Designing a nanobody against EagT6 from Pseudomonas aeruginosa

The surface of EagT6 considered here is a face of β-strands bordered by a helix and several loops. It mixes hydrophobic side chains with small serines and threonines, and it also carries charged residues of both signs.

Target sequence: MTLYRLHEADLEIPDAWQDQSINIFKLPASGPAREASFVISRDASQGDAPFADYVARQLENAEKQLPGFKLHKRWDINIHGHAAVLLDYQWQREGRDLMLRQVFIERRPAVLITTLTTTPADLPHHEPAWKQAMQTLVPRPTPS

Starting nanobody (VHH): EVQLVESGGGLVQPGGSLTLSCAASGFTGRIFLQAWYRQAPGKKRELVAGIFYNGIIIYMDSVKGRFTISRDNAKNSVYLQMNSLRAEDTAVYYCARSFPPVVGAEFIDHWGQGTLVTVSS

Predicted structure:
């Protein structure tokens, strides 16, 4: 039995239960900015690969699959002792530019991933709230 | 060259059934969301059903109990079984995939061409 904490409640769950949660937030329109998406997801596919190789694979897949892909920024950072990478990239759908800001945080048994999706024009308006949220992000220790 | 190809649309009487198929090619890596959307004339494209990368399935309220989404990862295909069809289900149905973790029709990165479903007596 392991303590499991939701936003709304705590409960104990059997150790054999596998958590497959996805957290999805809508960022409301703010001033001139339209609604944006913020998603927290988990990816267990790193396996034994070095984190740098995992991130390189994610970047390669994005470049191959997203039309008009352009990498704007890559920052290798550390979040409370966890290796992490911030990627800002753009892609294009039928003349519309979309902007993604992803932070990959190395954590066992799965990489923790936050994804902000907006437009290049709207990003500056959503960025203060995004930055505050990310500055408060503290990964929990992996259960042993 | 990522491609999504829908099939299985057509004319059907109310109460009837159709199965839509979506075959995908050119995808690499893990897909975050595989979904069916529909668009009736003069209306916005709306989510009908979706399967997330972790197997969680969602349905819009009006189709729960009548439609079933499924996938076959070995065939790289997604299906929509539509039963108990109603006139209001008439629309162009689109297969959709999102590679990055995003939700919302405007953020979908790949669409099929659409297949028309007409429910009329």
């Amino acid at each position: 039995m392991t303590l499991y904490r939701l936003h709304e409640a705590d409960l104990e769950i059997p150790d054999a239960w596998q958590d497959q949660s996805i957290n999805i937030f809508k960022l409301p329109a703010s001033g001139p900015a339209r609604e944006a998406s913020f998603v927290i997801s988990r990816d267990a596919s790193q396996g034994d690969a070095p984190f740098a190789d995992y991130v390189a694979r994610q970047l390669e897949n994005a470049e191959k699959q997203l039309p008009g892909f352009k990498l704007h920024k890559r920052w290798d950072i550390n979040i409370h002792g966890h290796a992490a990478v911030l990627l800002d990239y753009q892609w294009q759908r039928e003349g519309r530019d979309l902007m993604l800001r992803q932070v990959f945080i190395e954590r066992r048994p799965a990489v923790l991933i936050t994804t902000l999706t907006t437009t290049p024009a709207d990003l500056p308006h959503h960025e203060p709230a995004w930055k505050q949220a990310m500055q408060t992000l503290v990964p929990r220790p992996t259960p042993s | 060259e990522v491609q999504l190809v829908e099939s299985g649309g057509g004319l059907v009487q109310p109460g009837g059934s159709l199965t839509l198929s979506c075959a995908a090619s050119g995808f690499t890596g893990r897909i975050f969301l595989q979904a069916w959307y529909r668009q009736a004339p003069g209306k916005k494209r709306e989510l009908v059903a979706g399967i997330f990368y972790n197997g969680i399935i969602i349905y819009m309220d009006s189709v729960k109990g009548r439609f079933t989404i499924s996938r076959d990862n070995a065939k790289n295909s997604v299906y929509l079984q539509m039963n108990s069809l109603r006139a209001e289900d008439t629309a162009v149905y689109y297969c959709a995939r999102s590679f990055p973790p995003v939700v919302g029709a405007e953020f979908i990165d790949h669409w099929g061409q659409g297949t028309l479903v007409t429910v009329s007596s």

Numbering is sequential along each chain and follows no antibody scheme. Every structure and outcome here comes from computational prediction, and none is measured. Each round mutates the parent sequence, meaning the best nanobody so far. The starting design has no reliably predicted placement on the target.

Round 1. F99N, in CDR3, leaves predicted binding unchanged and poor. An aromatic ring gives way to a small polar amide, but neither version docks convincingly, so there are no contacts to compare. The mutation is dropped.

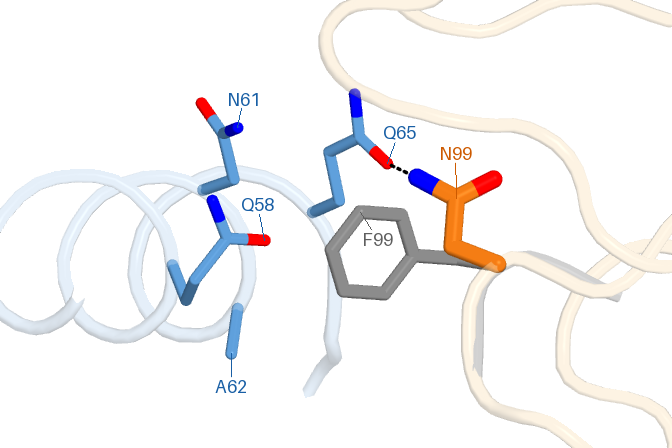
F99N, with the old side chain in gray, the new one in orange, and target residues Q58, N61, A62 and Q65 in blue. These views use one predicted model apiece and draw its polar contacts as dashes; the text goes by what most predictions agree on, which may be fewer bonds.

Round 2. R30N/P101Q is predicted to be neutral. Removing a positive charge from CDR1 and a rigid proline from CDR3 leaves the placement just as uncertain, and the parent sequence stays.

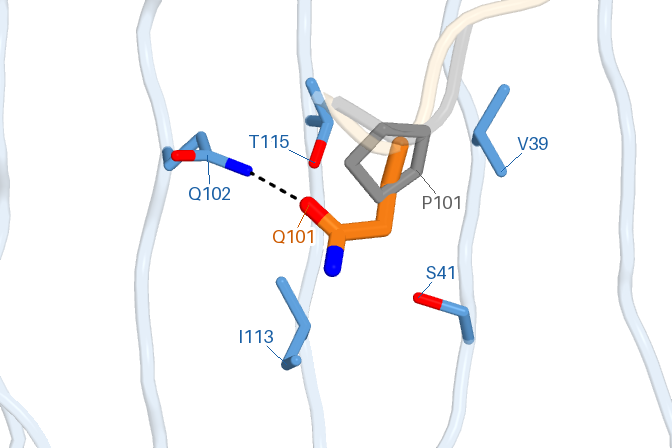
P101Q with target residues V39, S41, Q102, I113 and T115.

Round 3. F52L/P100L scores level with the parent sequence and is set aside. Leucine keeps these CDR2 and CDR3 positions nonpolar while changing their shape, yet no dependable binding mode emerges.

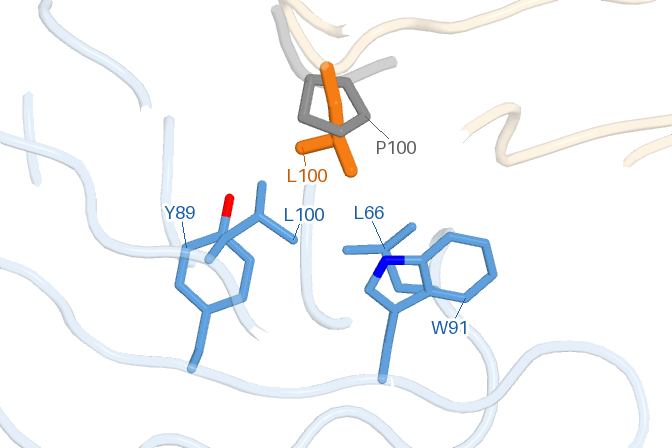
P100L with target residues L66, Y89, W91 and L100.

Round 4. With Y53W, predicted binding is unchanged. The larger aromatic group in CDR2 does not settle the nanobody on the target, so tyrosine remains.

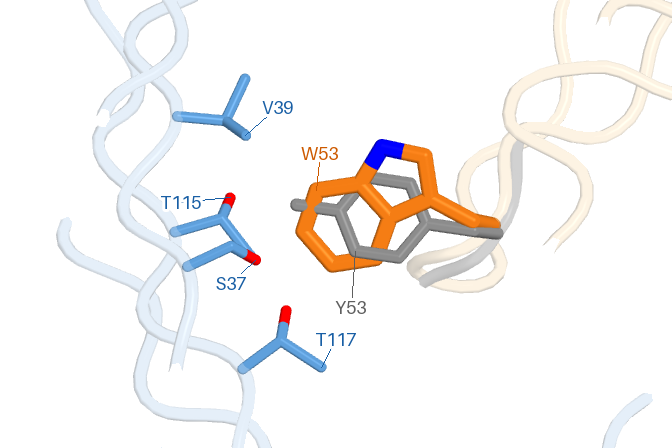
Y53W, with the old binder overlaid on the new pose, and target residues S37, V39, T115 and T117.

Round 5. Y53S/I57T is predicted to be neutral. Making two CDR2 side chains smaller and more polar leaves the complex unresolved, and neither mutation is kept.

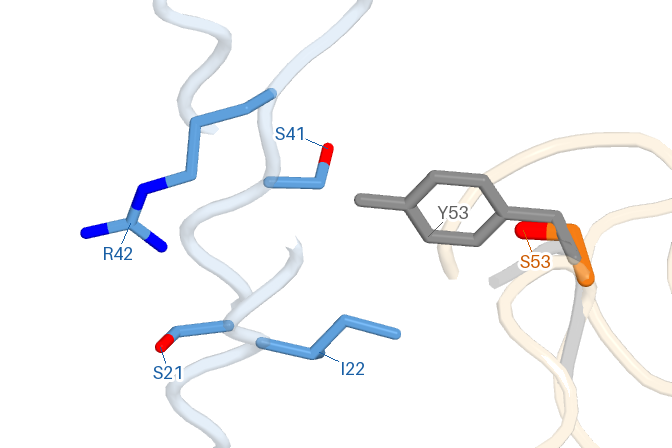
Y53S with target residues S21, I22, S41 and R42.

Round 6. F27T/P101T scores as poorly as the parent sequence and is discarded. Threonines replace a CDR1 ring and a CDR3 proline without yielding a trustworthy structure. A tie between such poor designs says little about whether these positions matter.

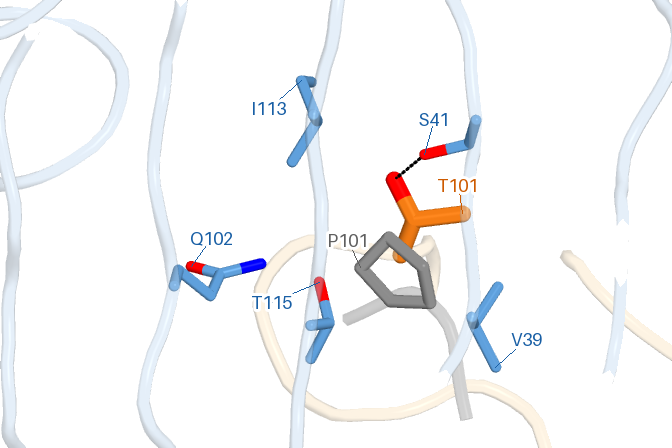
P101T with target residues V39, S41, Q102, I113 and T115.

Round 7. I56V/D109S scores slightly above the parent sequence, and contacts can now be read. In CDR3, S109 rests against target W91, while V56 in CDR2 finds no consistent partner. A small neutral serine may suit that indole ring better than aspartate, whose charge is costly to shield from water, but the two mutations are not tested separately here. Both are carried forward.

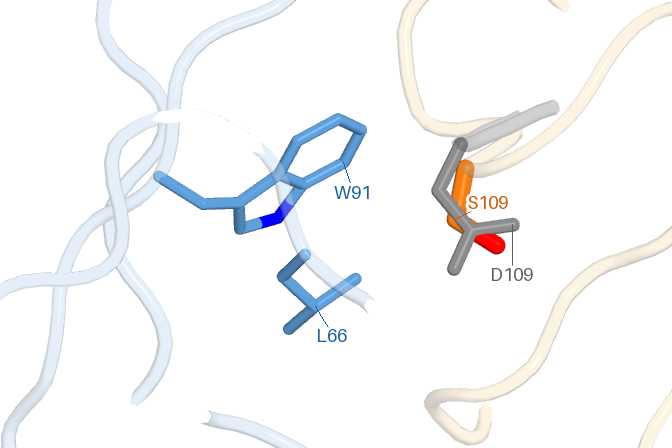
D109S with target residues L66 and W91.

Round 8. V102T is predicted to boost binding and joins the parent sequence. This CDR3 valine lies against target T117. Threonine, nearly the same shape, keeps that contact and adds a hydrogen bond to the same residue, so its hydroxyl plausibly suits this polar spot on the strands. Elsewhere, binder R45 is no longer close to the like charge of target R93, which may also help, while binder P100 loses touch with target L66.

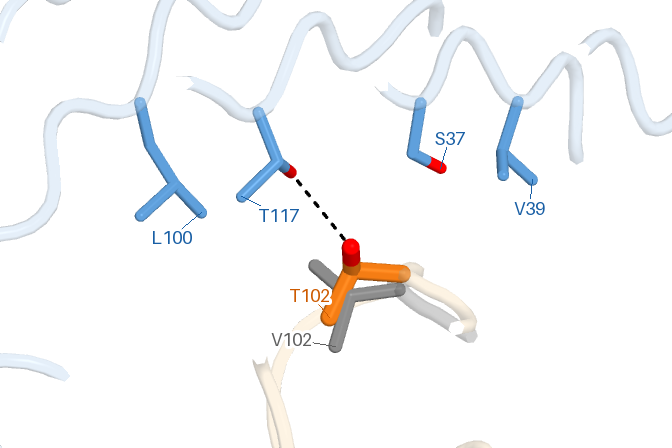
V102T with target residues S37, V39, L100 and T117.

Round 9. F99M/P100F/P101F is predicted to destabilize the complex severely and is rejected. In the parent sequence, F99 lies against target N61, A62, Q65 and L66, along and just past the helix. P100 meets target L100, and P101 covers target V39 and T115. The mutant has no credible placement even though all three replacements are hydrophobic. Shape and the prolines' backbone rigidity probably matter, although no single mutation can be blamed.

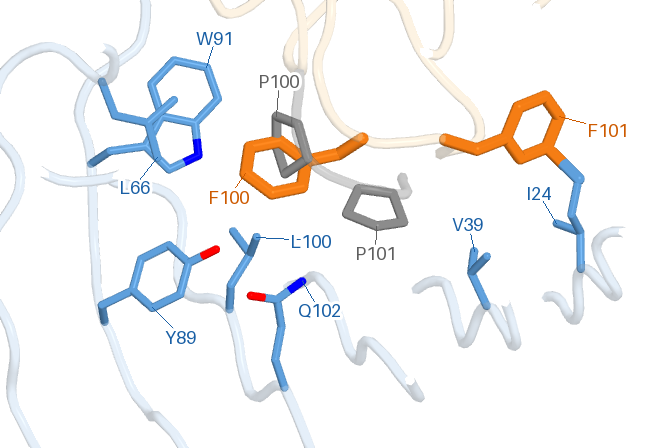
P100F and P101F with target residues including V39, L66, W91 and L100.

Round 10. F27N/P100L scores far below the parent sequence and is dropped. Beforehand, F27 only grazes target Q65 and P100 sits against target L100; afterward, the docking is unreliable. Losing the proline may reshape CDR3, but F27 could also support the fold of CDR1, and this pair cannot distinguish those explanations.

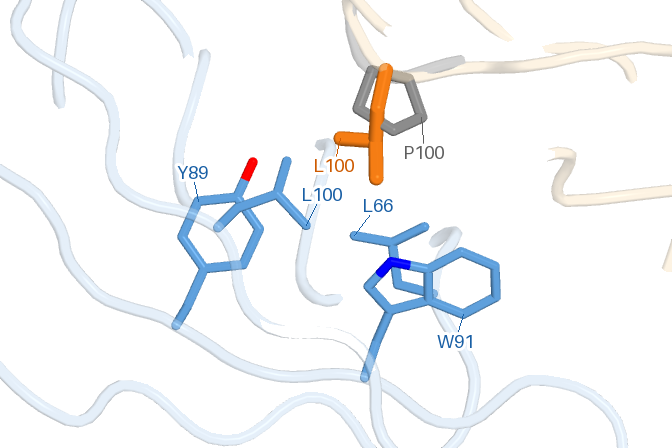
P100L with target residues L66, Y89, W91 and L100.

Round 11. Y53S/F107L leaves predicted binding essentially unchanged. Y53 lies against target I22 and S41, whereas serine only brushes I22. In CDR3, leucine keeps F107's contacts with target S37 and T117 and trades L98 for A36. Binder E106 gains a salt bridge to target R93, while binder T28 and R30 lose hydrogen bonds to target N61 and the R42 backbone, respectively. Gains and losses may cancel, and the parent sequence stands.

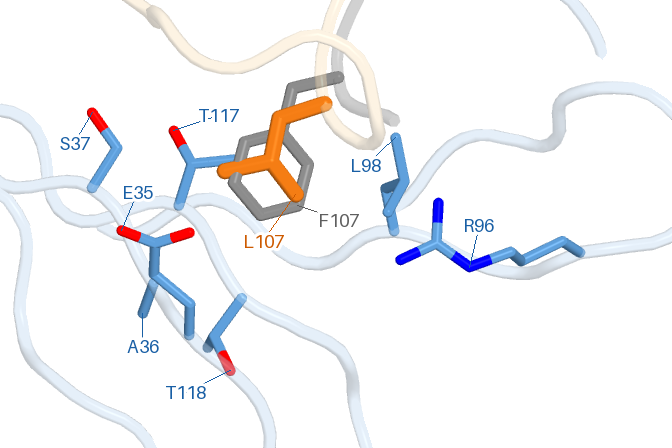
F107L with target residues including A36, S37, L98 and T117.

Round 12. Y53N is predicted to be roughly neutral and is not adopted. Asparagine loses target S41 and scarcely reaches I22, again suggesting that the tyrosine ring is dispensable. Binder A105 gains a backbone hydrogen bond to target R93, while binder T102 loses its hydrogen bond to target T117, so that bond may not fully explain round 8.

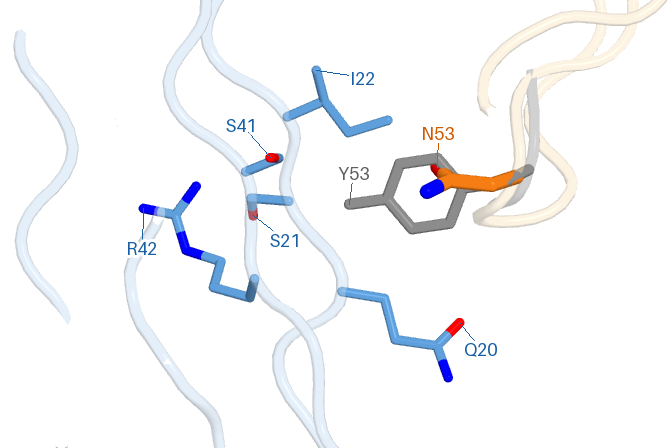
Y53N with target residues Q20, S21, I22, S41 and R42.

Round 13. P101W/I108Y is predicted to diminish binding sharply, and the parent sequence is retained. P101 fits against target V39 and T115, and I108, also in CDR3, lightly touches target W91 and R93. With large aromatics at both positions, the nanobody can no longer be placed reliably. Crowding against the strands is a plausible cause, though either mutation could be responsible.

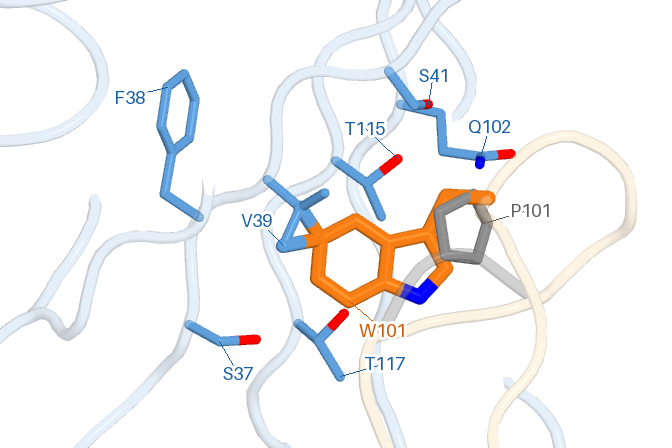
P101W with target residues including S37, V39, T115 and T117.

Round 14. F52L/F99S/P101D is predicted to be strongly deleterious and is discarded. It removes the F52 ring from target I22 and I24, takes the F99 ring off the helix, and puts a charge where proline meets target V39 and T115. No convincing complex remains. Lost nonpolar packing and the cost of burying aspartate could both contribute.

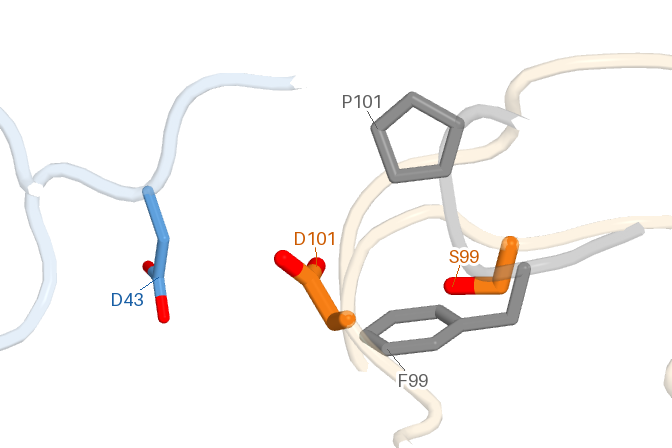
P101D and F99S, with the old binder overlaid on the new pose, and target residue D43.

Round 15. With H110S, predicted binding is slightly reduced. This CDR3 histidine leans on target Q65 and hydrogen-bonds to its backbone, whereas serine, probably too short, makes no lasting contact. Binder T28 also loses its backbone hydrogen bond to Q65. New contacts, including one from binder N54 to target Q20, may soften the loss. Histidine stays.

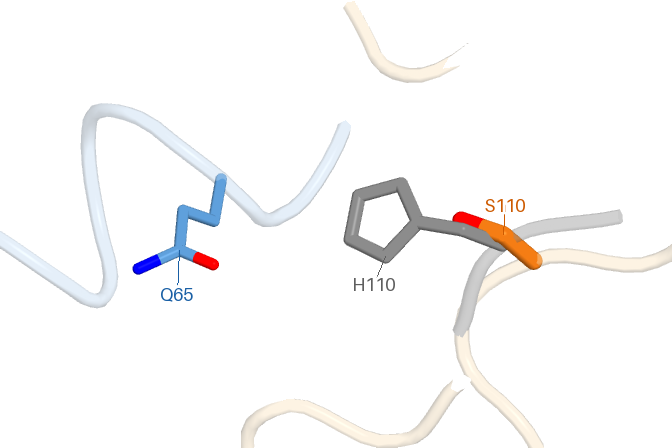
H110S with target residue Q65.

Round 16. V56I/G104N/I108V scores far above the parent sequence and replaces it. G104 in CDR3 has no regular partner, but asparagine hydrogen-bonds to target E35. Where I108 only skims target W91 and R93, valine forms a backbone hydrogen bond to R93, perhaps because its smaller size lets the loop approach. The restored I56 just reaches target Q20. Binder P100 gains packing with target L66 and W91, while the hydrogen bonds from binder T28 to target N61 and from binder R30 to target R42 disappear. A better seated CDR3 is a reasonable inference, but the credit belongs to the set.

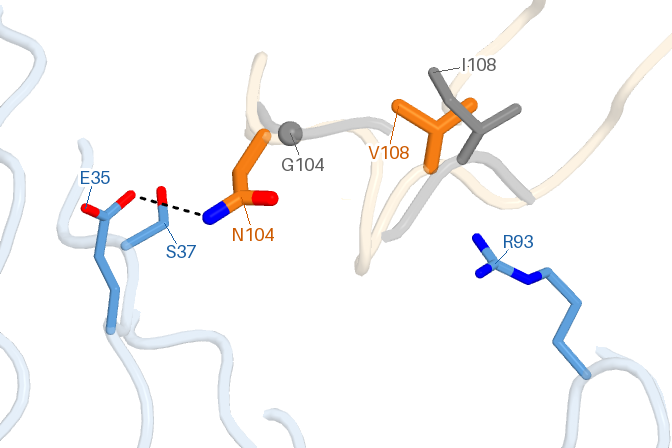
I108V and G104N with target residues E35, S37 and R93.

The best design overall comes from round 16 and differs from the start by V102T/G104N/I108V/D109S. It scores far above the starting nanobody, with a moderately confident predicted interface.

Final sequence: EVQLVESGGGLVQPGGSLTLSCAASGFTGRIFLQAWYRQAPGKKRELVAGIFYNGIIIYMDSVKGRFTISRDNAKNSVYLQMNSLRAEDTAVYYCARSFPPTVNAEFVSHWGQGTLVTVSS

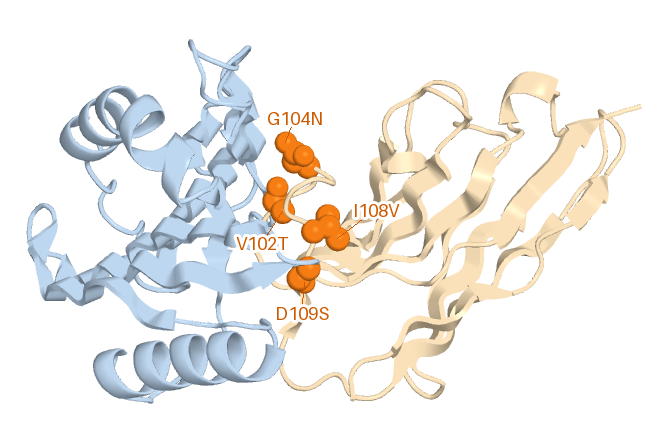
The final complex, with EagT6 in pale blue, the nanobody in pale orange, and side chains that differ from the start as orange spheres.

The predictions favor a binder whose CDR3 carries a closely fitted nonpolar core. Aromatic F99 lies on the target helix, compact P100 meets target L66, W91 and L100, and P101 meets target V39 and T115. Binder F107 covers target L98, T117 and T118, while binder F32, F52 and V103 share the patch formed by target I22, I24 and V39.

Around this core, the predictions favor modestly sized side chains and hydrogen bonding. Threonine is preferred to valine at binder position 102, where it bonds to target S37 in the final model. Binder N104, V108 and S109 face target E35, R93 and W91, respectively, though each is supported only in combination. Histidine is slightly preferred to serine at binder position 110. The modelled charges are complementary, with binder E106 pairing with target R34 and R96, and binder R30 with target D43.

Binder position 53 tolerates small polar residues. What the predictions disfavor are combinations that replace the CDR3 prolines with bulky or charged side chains, with or without loss of the F99 ring.